# Fitting an antibody Fv to a Eubacteriales methyltransferase

The binder covers a surface of short strands and neighboring loops on a Eubacteriales methyltransferase, whose sequence here may be a single domain. All structures and effects on binding are computed predictions, not measurements.

Target: MDKVLVEIQVPAINEVYDAFIPVDVQLGQVTELVGRLVEKLSDGNFRFSNTTVLCNAETGNIYDINIVVEELKIKNGSRFILI

Starting Fv: VH: QVQLVQSGAEVKKPGSSVKVSCKASGYSINQGWMHWVRQAPGQGLEWIGYIIPLKDFTEYNQKFKDKATITADESTNTAYMELSSLRSEDTAVYYCARADEDNEYWGQGTLVTVSS VL: DIQMTQSPSTLSASVGDRVTITCSASSSVYSLHWYQQKPGKAPKLLIYTNSNLKSGVPARFSGSGSGTEFTLTISSLQPDDFATYYCHQPDPLSFTFGQGTKVEVK

Co-folded model of the target and the binder:
């Protein structure tokens, strides 16, 4: 399974994480994977929920959960905002 | 097609407050963030903060954390910025701004003048 | 915070001149944008993500650079180009603008 290394910025707790994201899954699954990972790594200071969203860190656009990662311009070093 | 239209100029006394509106058309404000930026007369651009309306999430420049309150009303597709305890140094043009993939959109600016 | 320093602060030039404006960041930035602003108007995006020319912007404008050093170039200055130019980095944890470069008539 192909993966990309991305940066996850979490402004609510002022933290930044690196994560591998599989390219053949939908953004909704990525959001859940990343959200739960950050919840664990932050010792619960960030809480994943069904309202958690992943945004493009350059534009602030919220990604459509139905789009597959591979359909986006996402590559190694791409940056996201998790909220 | 995307357009940000701000409320009109305001003249305020020190110690009062003002609320500037930014009405979006051509997209939903729930699609991403809305920024507020100010420019004092003869000065450069200064970032105030942003809101992501879908999450009611705000982030502020520390300088403005006790000065500005950014909100949004999704039903009217409008963002707001309220400035409290106005002082003469808050006299500036205030802009709302939004980006998409390859474009950036700015409101026309709202002059807030604080004088006694 | 990432500090953005533009040089020069003011530049006097004539129509036809090649104009070069630099922007230095205090630490590496991922993306840098260039804006043009005329008096009484909102800033207008010229260059996004270091070197990409926004649609409708004349080809005499170009951007270059990466990391901490960035350049905006106007190959042959036109009357419409007398304005103030800002660099901006949109990192959501540290939004910052350069202090501006005013390009004025010689």
């Amino acid at each position: 399974m192909d993966k990309v290394l991305v940066e996850i910025q979490v402004p609510a707790i002022n933290e930044v994480y690196d994560a591998f994201i599989p390219v053949d899954v939908q953004l909704g699954q990525v959001t859940e994977l990343v959200g739960r990972l950050v919840e664990k790594l932050s010792d619960g200071n960030f809480r994943f929920s069904n309202t958690t969203v992943l945004c493009n860190a350059e534009t602030g656009n919220i990604y459509d959960i139905n789009i597959v990662v591979e359909e986006l311009k996402i590559k190694n070093g791409s940056r996201f905002i998790l909220i | 097609q995307v357009q940000l239209v701000q409320s009109g100029a305001e003249v305020k006394k020190p110690g009062s407050s003002v609320k500037v509106s930014c009405k979006a058309s051509g997209y939903s404000i729930n699609q991403g963030w809305m920024h507020w930026v100010r420019q004092a007369p003869g000065q450069g651009l200064e970032w105030i903060g942003y809101i992501i309306p879908l999450k009611d999430f705000t982030e502020y420049n520390q300088k403005f954390k006790d000065k500005a309150t950014i909100t949004a009303d999704e039903s009217t597709n409008t963002a707001y910025m309220e400035l409290s305890s106005l002082r003469s140094e808050d006299t500036a043009v205030y802009y709302c701004a939004r980006a998409d993939e390859d474009n950036e959109y700015w409101g026309q600016g709202t002059l807030v003048t604080v004088s006694s | 915070d990432i500090q953005m320093t533009q040089s020069p602060s003011t530049l006097s030039a004539s129509v036809g001149d090649r104009v070069t404006i630099t922007c230095s960041a205090s630490s590496s930035v991922y993306s840098l944008h260039w804006y043009q602003q005329k008096p009484g108007k909102a800033p207008k995006l010229l260059i996004y993500t270091n070197s990409n020319l926004k649609s409708g912007v004349p080809a005499r404008f170009s951007g270059s650079g990466s990391g901490t050093e960035f350049t905006l170039t106007i190959s042959s200055l036109q009357p419409d180009d007398f304005a103030t130019y800002y660099c901006h980095q949109p990192d959501p944890l540290s939004f910052t603008f350069g202090q501006g470069t005013k390009v004025e008539v010689k």

Numbering is sequential along each chain, not by an antibody scheme. Binder residues carry VH or VL; all others are the target's. Each trial edits the reference, the best design so far, which changes only when a variant beats it.

## The VL loops and CDR-H1

Trial 1. VL S31 hydrogen-bonds to E58, and VL P92 rests against Q9, A57 and I81. Does VL S31F/P92T leave the Fv binding the target better or worse than the reference?

Result: Worse, by prediction. VL F31 lies against E58 and R79, while VL T92 only grazes Q9. The new packing probably cannot repay the lost hydrogen bond and proline fit.

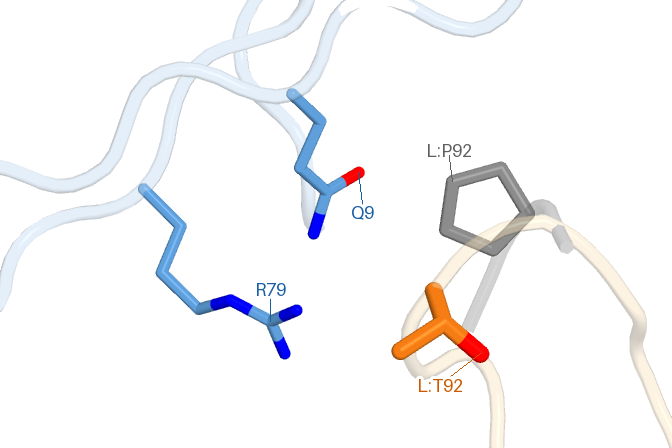
VL P92T near target Q9 and R79, the old binder overlaid on the new pose, with the old side chain gray, the new orange and target residues blue. These views use one predicted model apiece and draw its polar contacts as dashes; the text follows the consensus of the predictions, so the two can differ.

Trial 2. VH G32 skims G60, N61 and I62; VL L93 sits on P11. Would you expect VH G32L with VL L93M to loosen the hold?

Result: Yes, the predicted hold loosens greatly. No reliable pose emerges, though leucine may crowd a spot suited to glycine.

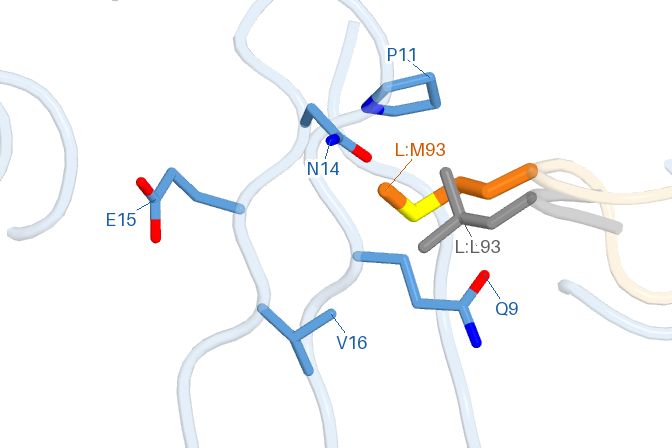
VL L93M near target Q9, P11, N14, E15 and V16.

## CDR-H2, CDR-H3 and neighboring loops

Trial 3. VH I52 contacts I62 and I83; VH E101 brushes T59 and N61. Would VH I52V/E101V bind more weakly than the reference, or more strongly?

Result: More strongly, by prediction, and it becomes the reference. VH V52 keeps I83, and VH V101 grazes T59. VH W33 leaves T59, reaches I83 and rearranges its hydrogen bonding to G60, while VH D100 gains a hydrogen bond to N61. The edits may help by letting their neighbors settle.

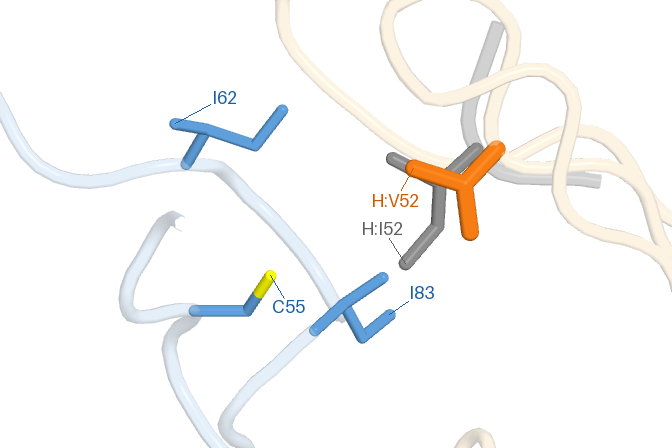
VH I52V near target C55, I62 and I83.

Trial 4. VH R98 hydrogen-bonds to N61, VL D91 forms a salt bridge with R79, and VL P92 meets A57, E58, T59 and I81. Is VH R98K with VL D91Q/P92V an improvement?

Result: No, a large predicted regression. VH K98 and VL Q91 scarcely reach N61 and R79, respectively, and VL V92 makes no lasting contact. Losing polar links and packing together probably outweighs hydrogen bonds regained elsewhere.

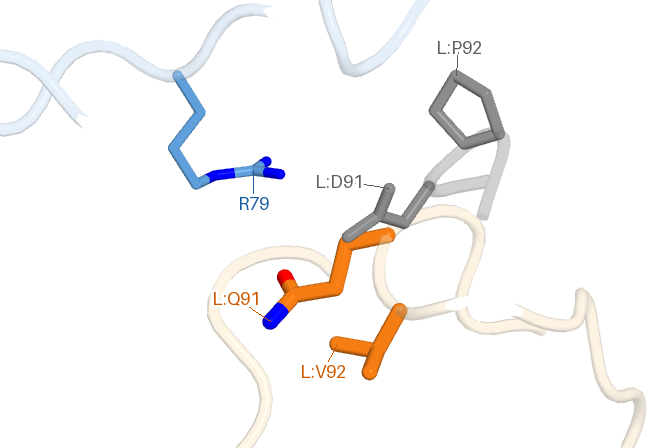
VL D91Q/P92V near target R79, the old binder overlaid on the new pose.

Trial 5. VH Q31 pairs backbones with I62, VH D100 hydrogen-bonds to N61, and VL Y30 leans on R79. Does VH Q31A/D100S with VL Y30L leave the Fv binding the target better or worse than the reference?

Result: Far worse, as modelled. VH A31 keeps the backbone bond and VL L30 still meets R79, but VH S100 merely brushes T59. The lost N61 bond is one plausible cause; removing the ring beside R79 is another.

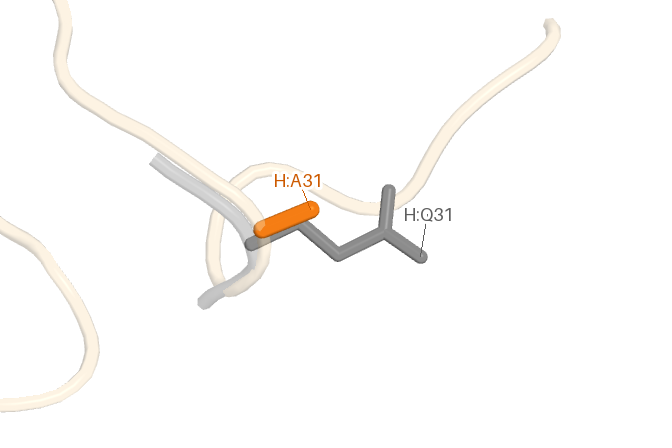
VH Q31A, with no target residue close enough to draw.

Trial 6. VH K55 hydrogen-bonds to T51 and lies along T51, V53 and I83; VL L93 contacts Q9, P11 and I81. Would you expect VH K55S with VL L93V to loosen the hold?

Result: No, the predicted hold is about unchanged, and the reference stays. VH S55 nearly loses contact, and VL V93 keeps only P11. The pose shifts, bringing VH W33 against C55 and I62 and VH D100 against G60, which may compensate.

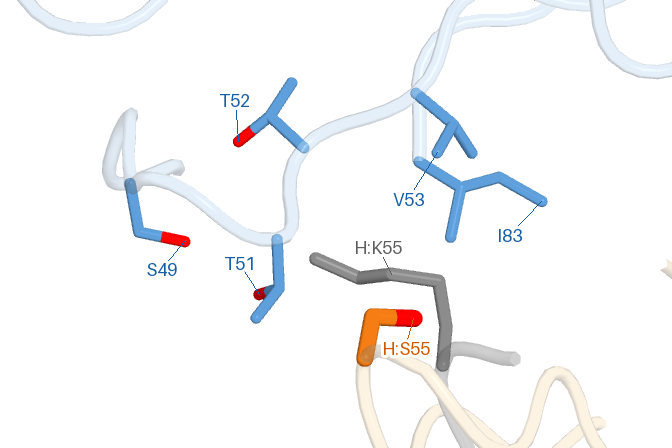
VH K55S near target S49, T51, T52, V53 and I83.

Trial 7. VH V52 contacts I83, VH A99 skims T59 and N61, and VL Y30 meets R79. Would VH V52Y/A99H with VL Y30W bind more weakly or more strongly?

Result: Much more weakly, the prediction says, with no dependable pose. All three side chains grow, so crowding is plausible.

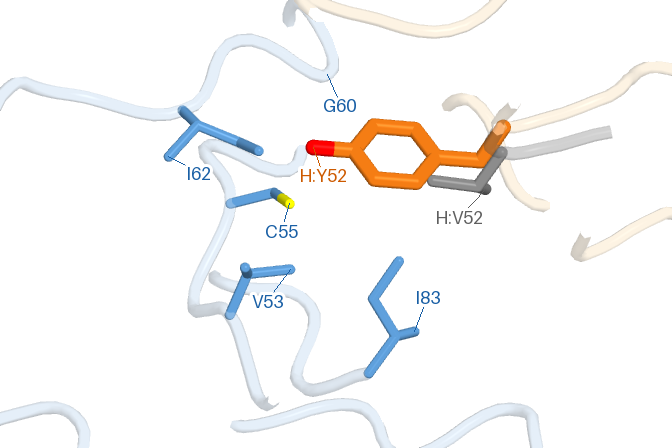
VH V52Y near target V53, C55, G60, I62 and I83.

## CDR-H1 and the hydrophobic patch

Trial 8. VH W33 hydrogen-bonds to the G60 backbone and covers G60, I81 and I83. VH D56 has no stable contact, and VH F57 rests on P11, A12 and I83. Does VH W33F/D56G/F57Y improve binding?

Result: Yes, a predicted improvement, and the new reference. VH F33 keeps the packing without the hydrogen bond, and VH G56 stays uninvolved. VH Y57 contacts A12 and I83 and hydrogen-bonds to the A12 backbone. Tyrosine's hydroxyl may add a useful anchor, though no edit is tested alone.

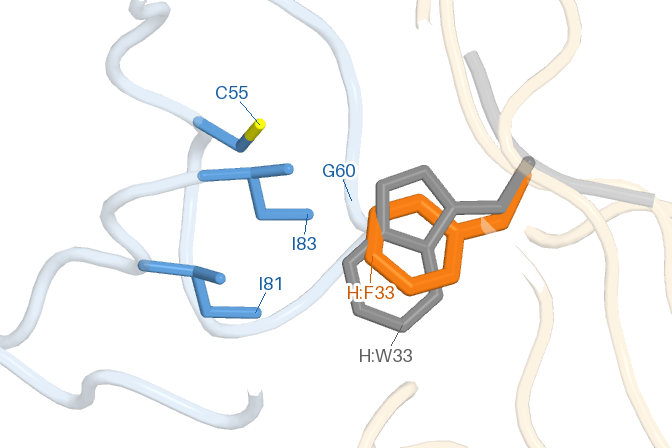
VH W33F near target C55, G60, I81 and I83.

Trial 9. VH Q31 shares a backbone hydrogen bond with I62, and VH G32 lightly touches G60, N61 and I62. With VH Q31F/G32Y, does the Fv bind the target better or worse than the reference?

Result: Far worse, by prediction, and the pose is uncertain. As in trial 2, a bulky replacement for glycine may keep the backbones apart.

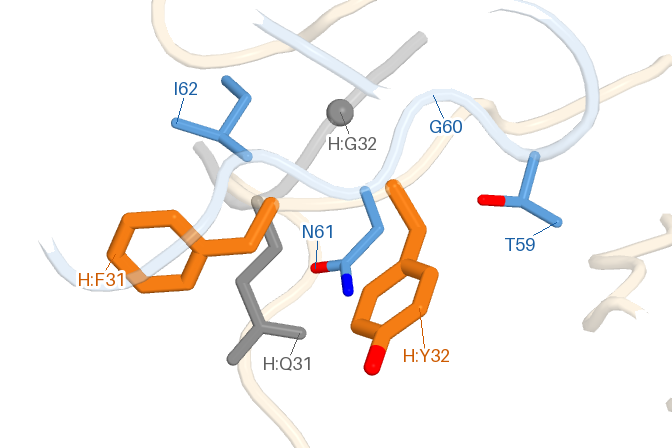
VH Q31F/G32Y near target T59, G60, N61 and I62.

Trial 10. VH F33 covers G60, I81 and I83; VL P92 nestles against A57 through G60 and I81. Would you expect VH F33W with VL P92E to loosen the hold?

Result: Yes, the modelled hold loosens sharply, leaving no trustworthy pose. Tryptophan fits earlier references, so suspicion leans toward glutamate, which would put a negative charge near E58 and nonpolar I81.

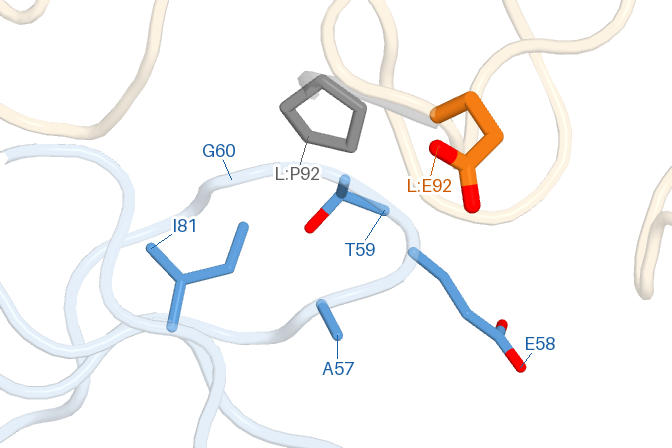
VL P92E, overlaid on the earlier design's pose, near target A57 through G60 and I81.

## The edges near A12 and R79

Trial 11. VH Y57 hydrogen-bonds to the A12 backbone and contacts A12 and I83; VL L93 meets Q9, P11 and I81. Would VH Y57A with VL L93R bind more weakly or more strongly?

Result: Far more weakly, as computed. VH A57 loses contact, VL R93 only brushes Q9, N14 and V16, and the VL D91 salt bridge disappears. Alanine is probably too short for this surface, and arginine too polar.

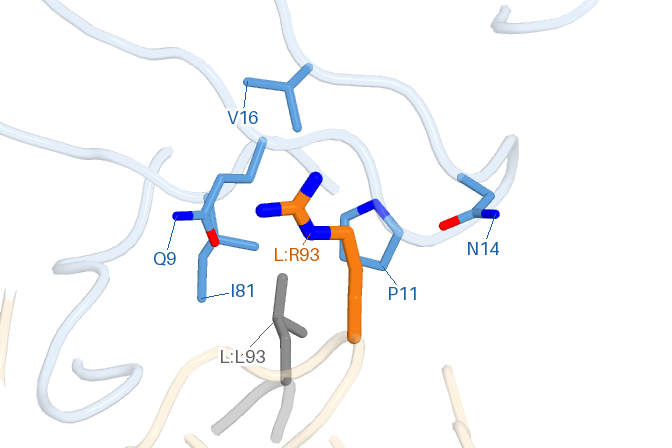
VL L93R near target Q9, P11, N14, V16 and I81.

Trial 12. VH N103 makes no consistent contact, and VL Y30 lies against R79. Is VH N103T with VL Y30H an improvement?

Result: Yes, predicted binding improves, and this becomes the reference. VL H30 keeps the R79 packing and adds a hydrogen bond, while VH V52 regains contact with I83. Histidine's ability to accept a bond from arginine may explain the gain, although VH T103, still off the target, could help indirectly.

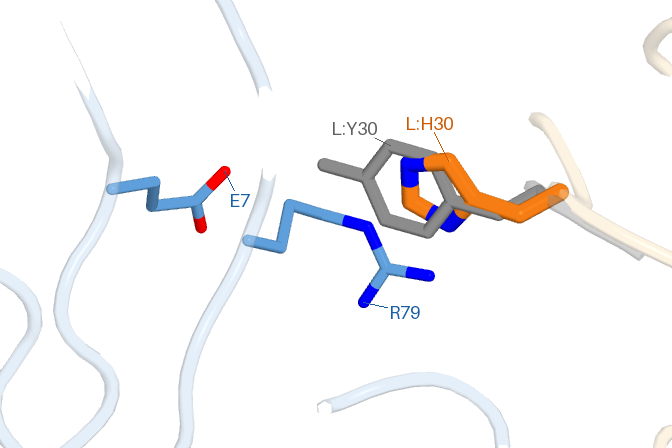
VL Y30H near target E7 and R79.

## The VH face

Trial 13. VH Y57 covers P11, A12 and I83 and bonds to the A12 backbone; VH V101 grazes T59. Does VH Y57S/V101H leave the Fv a better or a worse binder than the reference?

Result: A worse one, the prediction says. VH H101 settles against T59, but VH S57 no longer holds the target. The added contact apparently cannot replace the tyrosine.

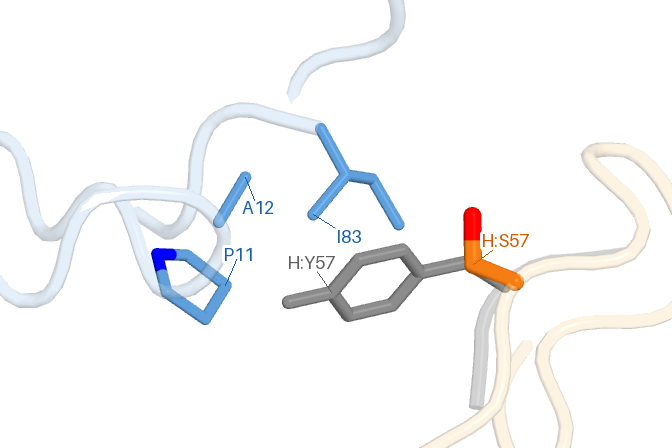
VH Y57S near target P11, A12 and I83.

Trial 14. VH K55 bonds to T51 and contacts V53 and I83, VH Y57 holds P11, A12 and I83, and VH E59 skims P11 and A12. Would you expect VH K55N/Y57L/E59I to loosen the hold?

Result: Yes, greatly, by prediction. No reliable pose shows why. Since trial 6 tolerates losing the lysine, the missing tyrosine is a reasonable but unproven suspect.

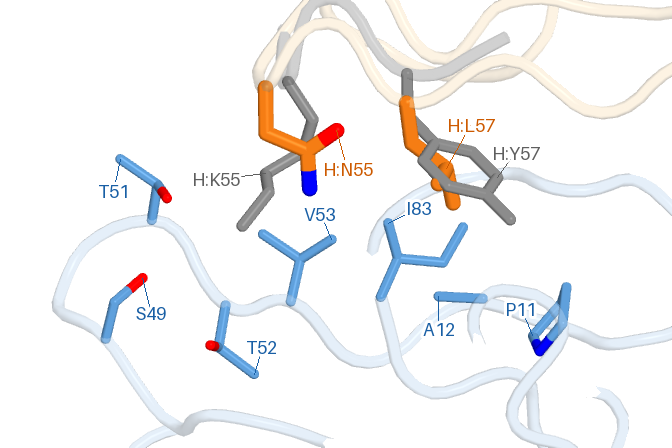
VH K55N/Y57L near target P11, A12, T51, V53 and I83.

Trial 15. VH F33 spans G60, I81 and I83, and VH V101 brushes T59. Would VH F33L/V101S bind more weakly or more strongly?

Result: Much more weakly, as modelled. VH L33 keeps only G60, VH S101 skims T59 and N61, and VH V52 loses I83. Leucine probably cannot cover both target isoleucines as a ring does.

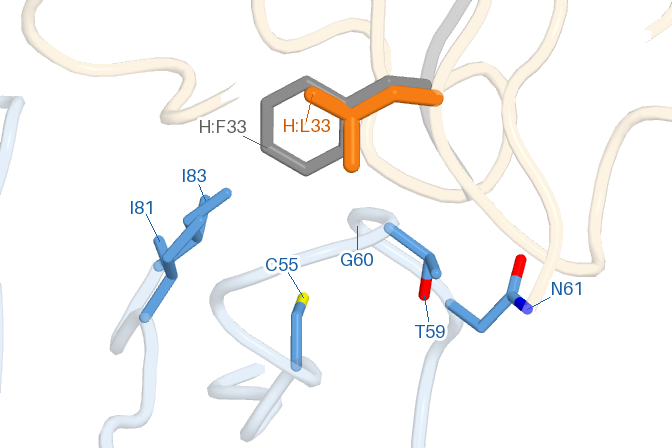
VH F33L near target C55, T59, G60, N61, I81 and I83.

## The whole interface

The best design comes from trial 12 and carries VH W33F/I52V/D56G/F57Y/E101V/N103T with VL Y30H. It is predicted to bind far better than the start, with a confidently modelled interface.

Final Fv: VH: QVQLVQSGAEVKKPGSSVKVSCKASGYSINQGFMHWVRQAPGQGLEWIGYIVPLKGYTEYNQKFKDKATITADESTNTAYMELSSLRSEDTAVYYCARADVDTEYWGQGTLVTVSS VL: DIQMTQSPSTLSASVGDRVTITCSASSSVHSLHWYQQKPGKAPKLLIYTNSNLKSGVPARFSGSGSGTEFTLTISSLQPDDFATYYCHQPDPLSFTFGQGTKVEVK

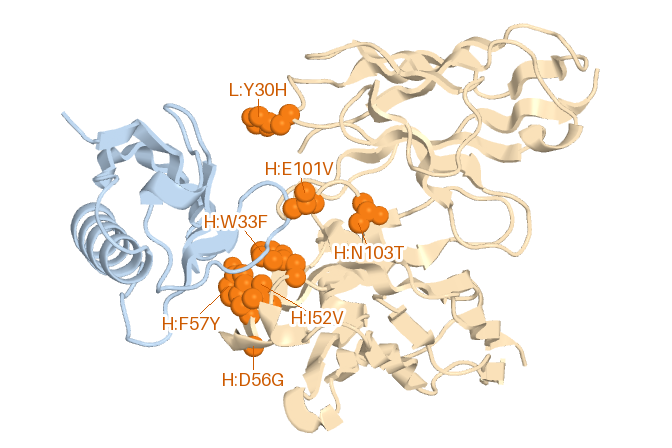
The final complex, target pale blue and binder pale orange, with side chains that differ from the start as orange spheres.

The predictions favor aromatic rings over the target's hydrophobic patch: VH F33 across G60, I81 and I83, and VH Y57 on P11, A12 and I83, with a hydrogen bond to the A12 backbone. Nonpolar VH V52, VH L54, VL P92 and VL L93 complete the packing.

Around that patch, they favor matched polar partners: VL D91 and VL H30 for R79, VH R98 and VH D100 for N61, and the VH Q31 backbone for I62. VH K55 bonds to T51 but appears replaceable in at least one setting.

Because every trial combines edits, these preferences remain inferences. On that footing, the predictions argue against bulk at VH 32 or VH 52, nonaromatic residues at VH 33 or VH 57, replacing VL P92, adding charge at VL 93, and giving up the polar links to N61 and R79.